A minibinder against a mycobacterial helix-turn-helix protein

The starting design is a 94-residue minibinder that lays its first and fourth helices against its target, a helix-turn-helix family protein from Mycobacteriaceae.

Target: MTGRTPSSERVARTQAVRLGAALRQARESRGWSRDRLGRETGLASNTIRAIERAGTSEPGFFTVAAIARALEIGLAELYTLPN

Starting design: PSPKTSEDFINALEDLVKYVETDLKKAKKAVREAIKAMKEMMKTASKDMRKFIKRFIKKLEKVLKVKDLKKFAKKIYDLDDDFYKLFMYAMENS

Predicted structure:
């Protein structure tokens, strides 16, 4: 029963996965490829894919913020996703 | 944290991101709003999270003393890991 303990690492990974999915949805809704978003943010396309897929513990807050800004979405919009 | 407190924190971070490289006065106001929300988060946080938030507040209070916009932004960016950890914590109640 791994995850029974509400470790901060497991909770953070779950929320990072949710965040990545929200960023991917925002990118796709805008009709942008990962390559396009990479050019707009200065991030490598693989870095963007890693953020969207797995919620790596290393994207950094300001990397997430740069993506959100390029996609013209607010950080609060990411938080207000349906339960 | 409560949904309202998390929302207040995330809104403050959005303002900080918006102004951190362009408007020192507004960026500092955003940091002060973030600190206010962080103090509310401590009321329901675990012991370890409260200790983390206290240290993070102290770091932010030092950054508020910086008078140069470029230095301010650099010091804010140096706190990336702290911002990320607390941002993820604020989202956990979804």
């Amino acid at each position: 029963m791994t995850g029974r303990t509400p470790s901060s690492e497991r909770v953070a990974r779950t929320q990072a996965v949710r965040l990545g999915a929200a960023l991917r949805q925002a990118r796709e809704s805008r009709g942008w490829s990962r390559d396009r978003l990479g050019r707009e943010t200065g991030l490598a396309s693989n870095t963007i894919r890693a953020i969207e897929r797995a919620g790596t513990s290393e994207p950094g807050f300001f990397t997430v913020a740069a993506i959100a800004r390029a996609l013209e979405i607010g950080l609060a919009e990411l938080y207000t996703l349906p339960n | 944290p409560s949904p309202k407190t998390s929302e207040d924190f995330i809104n403050a971070l959005e303002d900080l991101v918006k102004y951190v490289e362009t408007d020192l006065k507004k960026a500092k106001k955003a940091v002060r709003e973030a600190i206010k929300a962080m103090k509310e988060m401590m009321k329901t946080a675990s012991k370890d999270m409260r200790k983390f938030i206290k240290r993070f507040i102290k770091k932010l209070e030092k950054v508020l003393k910086v008078k140069d916009l470029k230095k301010f932004a650099k010091k804010i960016y140096d706190l990336d890991d702290d911002f990320y950890k607390l941002f993820m914590y604020a989202m956990e109640n979804s």

Binder residues Leu13, Val17, Ile76, Tyr77, Phe83, Tyr84 and Phe87 gather around target Phe61 and Phe62, whose backbone forms hydrogen bonds with binder Asp80. Nearby, binder Ile10 and Glu14 cover target Gly74 to Ala76, while binder Met88 and Met91 reach target Gln15, Leu19 and Tyr79. All structures and outcomes here come from computation, and none from experiment. Each variant is compared with its parent, the best design so far, which at first is the starting design.

1. With P3N, L13M and F83W, the binder is predicted to hold the target about as before. Met13 still lies against target Phe61, and Trp83 against Phe61 and Phe62, while binder Asn3 only grazes target Tyr79. Positions 13 and 83 appear to accept other hydrophobic shapes. The parent is kept.

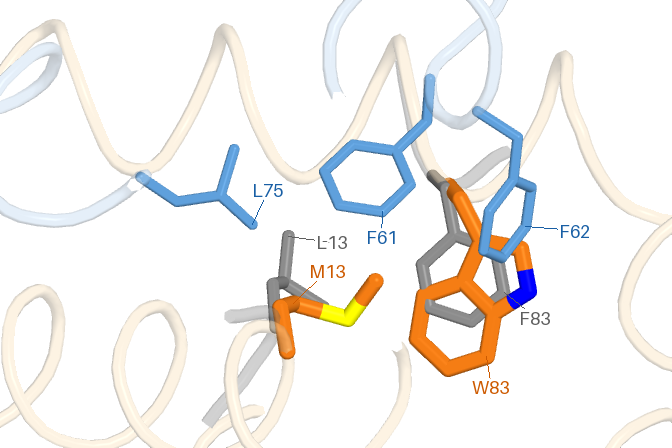
F83W and L13M beside target Phe61, Phe62 and Leu75, with old side chains in gray, new ones in orange and target residues in blue. Each close-up shows one of several predicted models, with close polar atoms joined by dashes; the description keeps to bonds found in a majority of the models.

2. The predicted effect of D80M, Y84I and S94Y on binding is severely detrimental. The variant cannot be placed reliably, so its contacts are unknown. Methionine cannot reproduce the hydrogen bonds of binder Asp80, and isoleucine lacks the ring that Tyr84 spreads over target Pro59 to Phe61. Either loss could matter, and the parent stays.

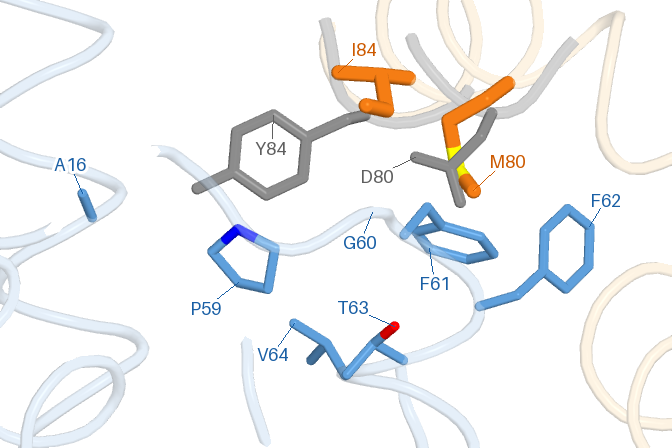
D80M and Y84I beside the target stretch from Pro59 to Val64.

3. The M91R mutant is classed as neutral in predicted affinity and is not retained. Binder Met91 rests on target Leu19 and Tyr79, whereas the arginine hydrogen-bonds to the Tyr79 backbone and meets target Leu81. The binder shifts, gaining some contacts and losing others in an exchange that seems to balance.

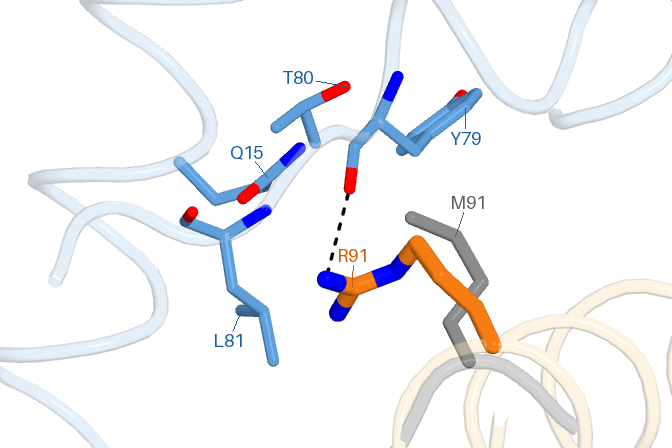
M91R near target Gln15, Tyr79 and Leu81, with the old binder laid onto the new pose.

4. Once Y77M is introduced, modelled binding is much as before, and the parent stands. Methionine lies against target Phe62 just as tyrosine does, which suggests that this contact needs neither an aromatic ring nor a hydroxyl.

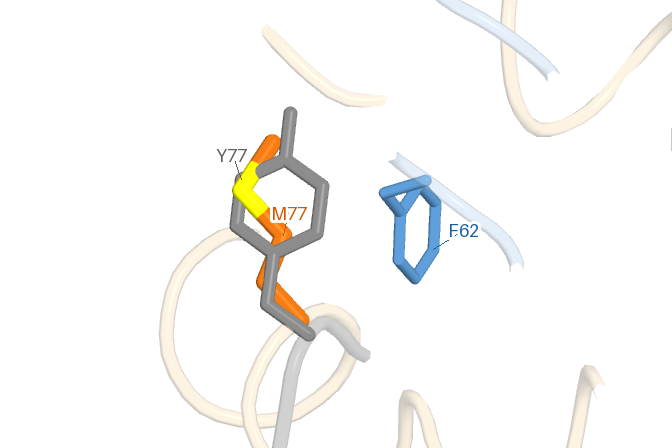
Y77M beside target Phe62.

5. The computed effect of K18Y, D80Y and A90Y is strongly unfavorable, and no dependable binding arrangement emerges. In the parent, which is kept, Lys18 only brushes target Arg69 and Ala90 has no steady partner. The likeliest cause is therefore the exchange of the hydrogen-bonding binder Asp80 for a bulky ring, although the other tyrosines could also crowd the interface.

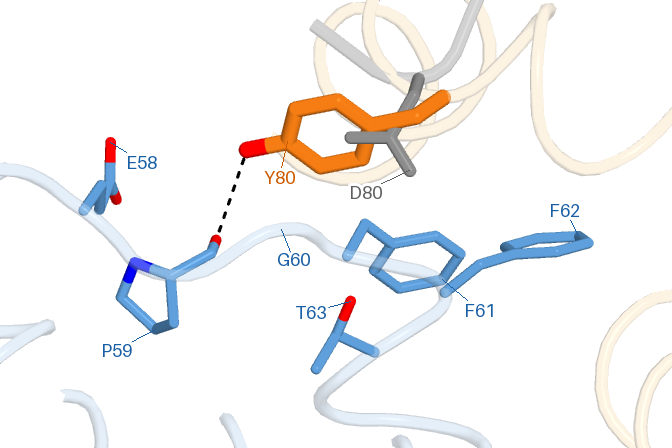
D80Y beside the target stretch from Glu58 to Thr63.

6. The L13R and A90V mutant is classed as sharply affinity-reducing in the prediction, which leaves its position uncertain. Binder Leu13 sits against target Phe61, and an arginine there would probably bury a charge among nonpolar groups. This fits the tolerance of methionine in trial 1, though A90V may contribute. Neither replacement is kept.

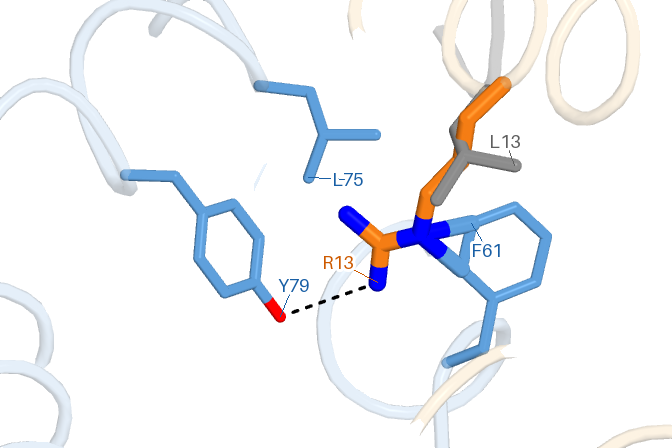
L13R near target Phe61, Leu75 and Tyr79.

7. With N11W in place, the binder is expected to bind about as well as the parent, which remains. Binder Asn11 has no lasting contact, while the tryptophan reaches target Ala76. Covering this small side chain from a peripheral position apparently adds little.

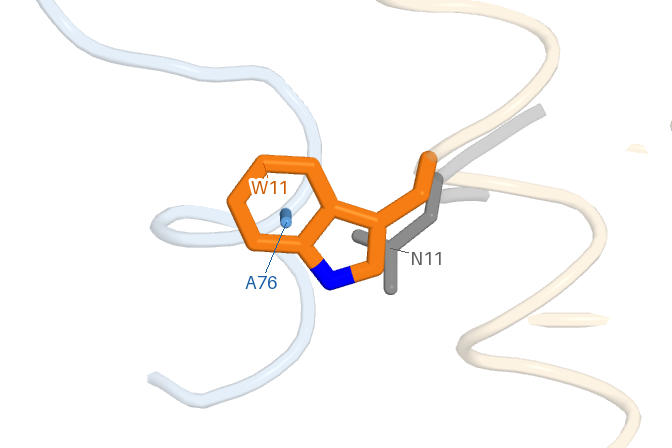
N11W beside target Ala76.

8. The effect of A90M on predicted binding is neutral. Unlike alanine, methionine extends to target Tyr79, which also gains a hydrogen bond from binder Ser6. The contacts do not explain why these additions bring no benefit, and the parent is unchanged.

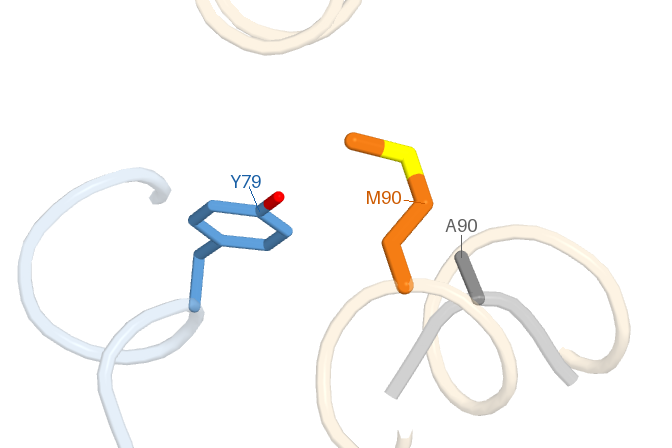
A90M beside target Tyr79.

9. The mutant carrying Y77W, D80Y and F87Y has far lower predicted affinity and is set aside. All the original side chains touch target Phe61 or Phe62, and their replacements cannot be located with confidence. Loss of binder Asp80, shared with trials 2 and 5, is a plausible cause, though it is not tested alone.

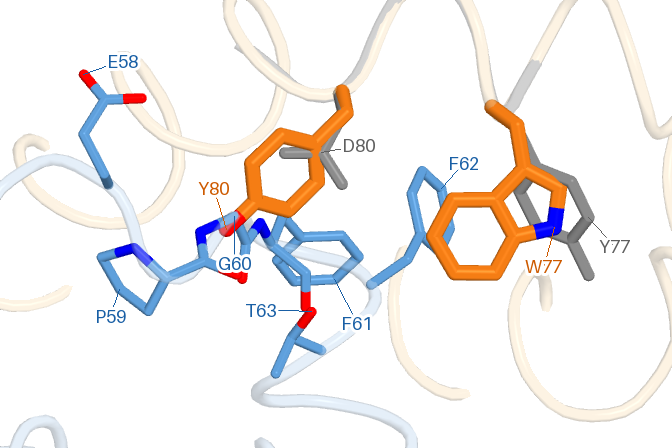
D80Y and Y77W near target Glu58 to Thr63, with the variant laid onto the parent's pose.

10. Once F87R is made, the binder is predicted to bind far more loosely, with no well-defined seat on the target. This single replacement removes the ring that binder Phe87 sets against target Phe61. Arginine is costly to withdraw from water, and this nonpolar site presumably offers no compensation. The parent is retained.

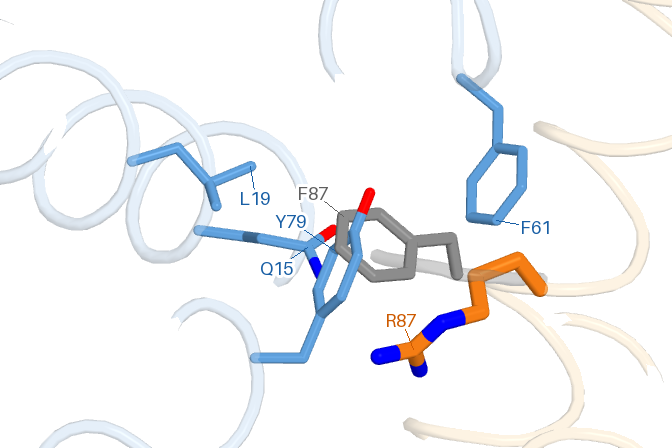
F87R among target Gln15, Leu19, Phe61 and Tyr79.

11. The modelled effect of N11V is neutral, so the parent stays. Neither asparagine nor valine makes steady contact with the target. Together with trial 7, this suggests that binder position 11 has little influence on recognition.

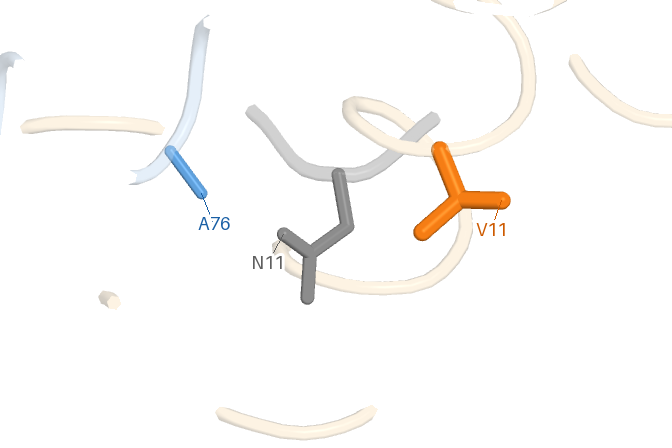
N11V near target Ala76.

12. The L13N, D80T and E92V mutant is classed as affinity-reducing by prediction and is dropped. Binder Asn13 scarcely reaches target Phe61. Binder Thr80 still meets target Gly60 and Phe61, but lacks the backbone hydrogen bonds and the contact with Phe62. Binder position 92 loses its faint touch on target Val11 and Gln15, and the whole binder shifts. A poorer fit around target Phe61 probably underlies the decline.

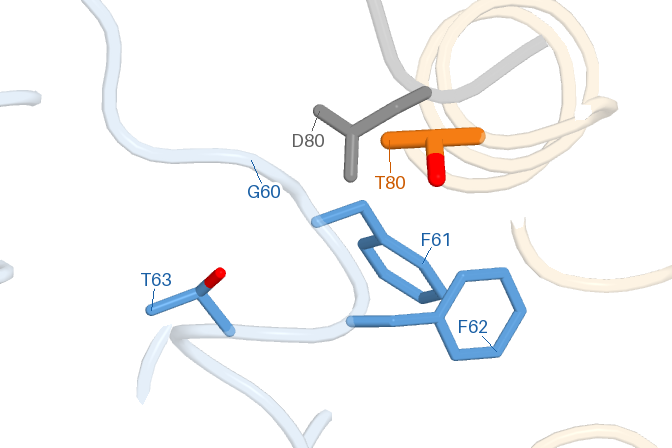
D80T beside target Gly60, Phe61, Phe62 and Thr63.

13. With Y84T, F87Y and N93A, predicted binding is about the same, and the parent is kept. Binder Thr84 gives up the tyrosine's packing but hydrogen-bonds to the backbone of target Phe61. Binder Tyr87 keeps a ring on that residue and bonds to the backbone of target Pro59, while N93A removes only a glancing contact. The new bonds may offset the lost packing. Tyrosine at position 87 is thus tolerated, at least in this company.

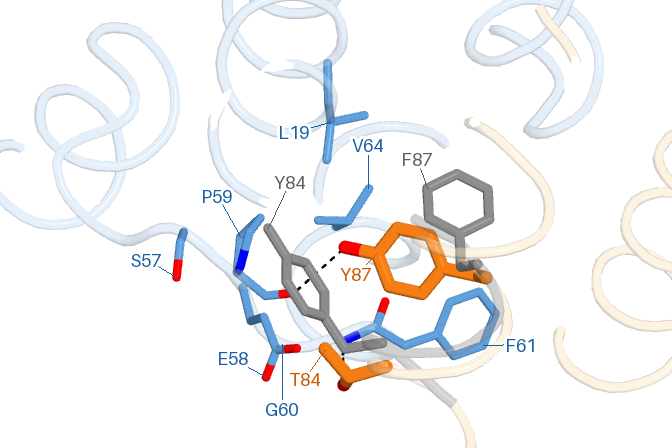
Y84T and F87Y near target Pro59, Gly60, Phe61 and Val64.

14. The effect of E7I on predicted binding is favorable. Binder Glu7 has no steady partner, whereas isoleucine settles against target Tyr79. A branched hydrocarbon suits an aromatic surface better than a hydrated carboxylate does, and the gain probably comes from extending the nonpolar face of the binder's first helix. This variant becomes the parent.

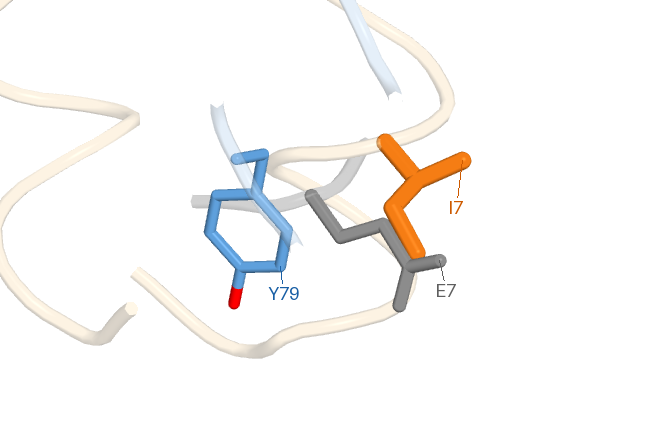
E7I beside target Tyr79.

15. The E14D and F83L mutant is classed as affinity-enhancing in the prediction. In the current parent, Glu14 touches target Gly74 and hydrogen-bonds to the backbone of target Leu75. The shorter aspartate does both and also nestles against Leu75. Binder Leu83 preserves the contacts with target Phe61 and Phe62, and binder Val17 now reaches target Arg69. Smaller side chains may allow a closer fit, but their contributions cannot be separated. Both are carried forward.

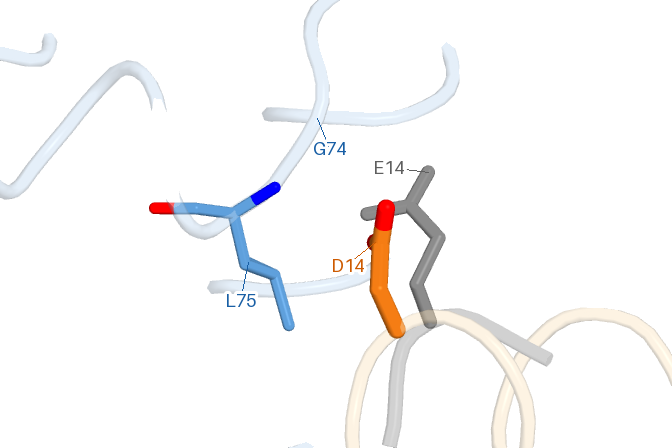
E14D beside target Gly74 and Leu75.

16. Once K85Q and M91E are introduced, the binder is expected to bind more loosely. Binder Glu91 forms a salt bridge with target Arg18 and a hydrogen bond with Gln15, but loses the methionine's contact with target Leu78. Binder Gln85 picks up target Met1, while binder Ser6 and Ile7 come away from target Tyr79. The new polar interactions apparently do not repay the lost packing, and the parent stands.

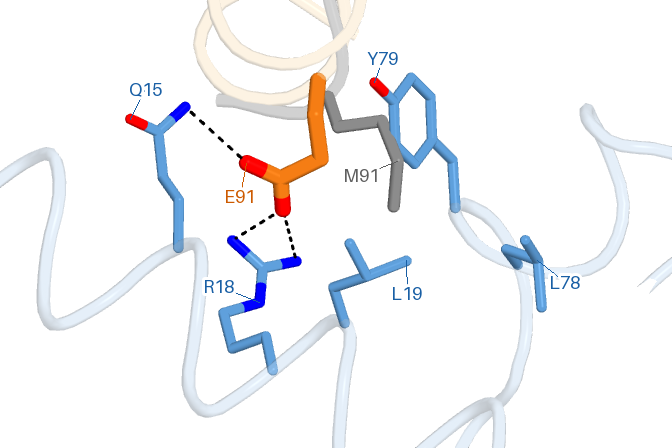
M91E among target Gln15, Arg18, Leu78 and Tyr79.

17. The computed effect of D14N, L83I and A90G is detrimental. Binder Asn14 keeps the hydrogen bond to target Leu75 but leaves Gly74, while binder positions 83 and 90 keep their partners. Elsewhere, binder Ile7 loses target Tyr79, and binder Met91 loses target Gln15 and Leu78. A neutral amide may be a weaker acceptor than a carboxylate, and glycine may loosen the helix. None of these replacements is kept.

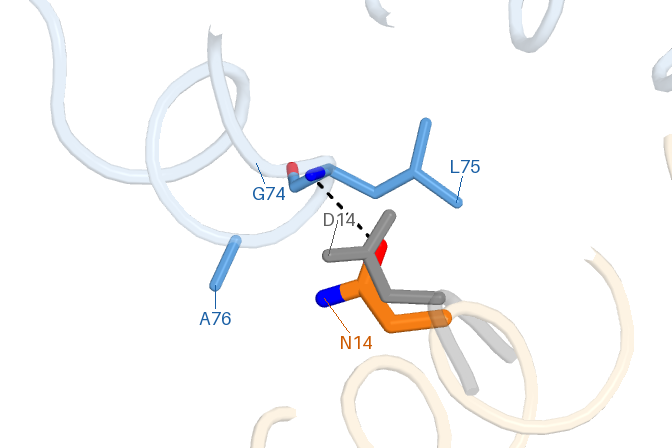
D14N beside target Gly74, Leu75 and Ala76.

18. The Y84H mutant is classed as lower in predicted affinity, leaving the parent in place. Binder Tyr84 lies along target Glu58, Pro59, Gly60 and Phe61. Histidine hydrogen-bonds to Glu58 and the Pro59 backbone, but packs only against the ends of this stretch. Here, broad coverage seems worth more than the added bonds. The tolerance of threonine in trial 13 may depend on the accompanying F87Y or on the different parent.

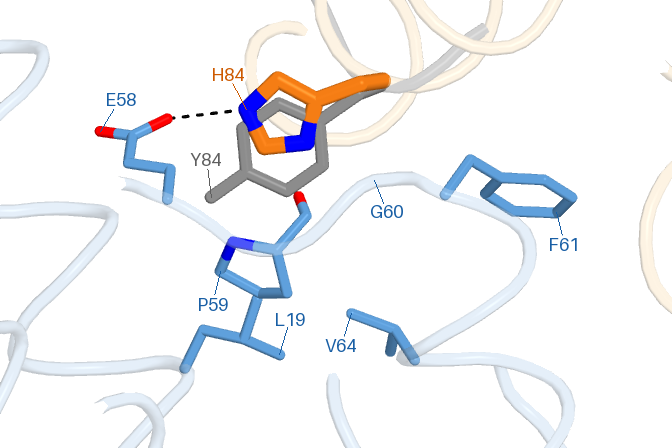
Y84H beside target Glu58, Pro59, Gly60 and Phe61.

19. With S6T, I10L and E92F, the binder is predicted to bind more tightly. Thr6 and Leu10 keep their predecessors' contacts around target Leu75, Ala76 and Tyr79. Where binder Glu92 touches target Val11 and Gln15, phenylalanine covers Gln15, Arg18 and Leu19. Binder Phe87 also gains target Val64, although binder Met91 loses its hydrogen bond to target Gln15. Added nonpolar packing is a plausible explanation, but no one replacement can be credited. All are carried forward.

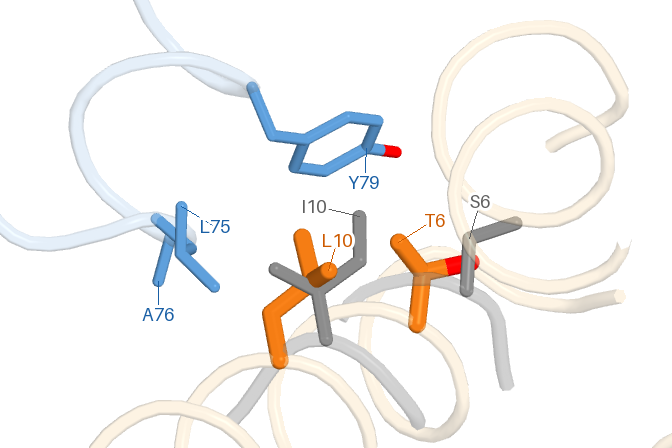
I10L and S6T near target Leu75, Ala76 and Tyr79.

The best design overall is the variant of trial 19, which combines S6T, E7I, I10L, E14D, F83L and E92F. Its interface is modelled with confidence, and its predicted binding is far better than that of the starting design.

Final design: PSPKTTIDFLNALDDLVKYVETDLKKAKKAVREAIKAMKEMMKTASKDMRKFIKRFIKKLEKVLKVKDLKKFAKKIYDLDDDLYKLFMYAMFNS

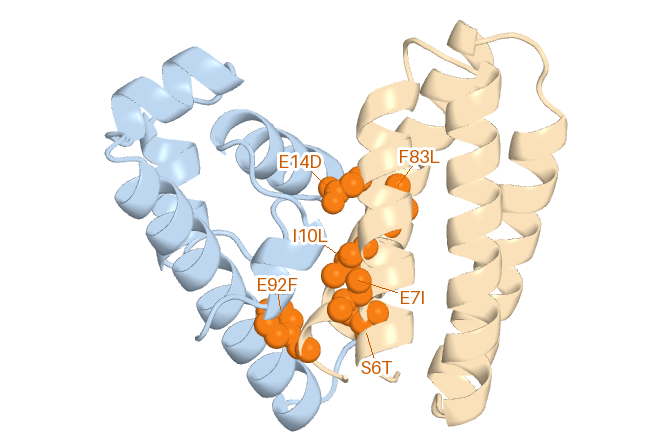
The final complex, with the target in pale blue, the binder in pale orange and the side chains that differ from the start as orange spheres.

The predictions favor a binder that encloses target Phe61 and Phe62 in hydrophobic side chains, supplied by binder positions 13, 17, 76, 77, 83 and 87. Shape has some latitude at 13, 77 and 83, and position 87 is served by an aromatic ring. Aspartate is favored at binder positions 80 and 14, where a short carboxylate can accept backbone hydrogen bonds at the starts of target helices, at Phe61 and Leu75 respectively. Tyrosine at binder position 84 suits the target loop from Glu58 to Gly60.

Around this center, the predictions favor further nonpolar coverage: binder Ile7, Leu10 and Met91 on the target surface from Leu75 to Tyr79, and binder Met88 and Phe92 on target Gln15 to Leu19. They disfavor arginine at binder position 87 and histidine at 84. On the less direct evidence of combined replacements, they also disfavor removing binder Asp80 or Asp14, placing a polar or charged residue at 13, and putting glutamate at 91. An extra contact does not by itself improve predicted binding, and new polar bonds gained at the expense of packing at best break even.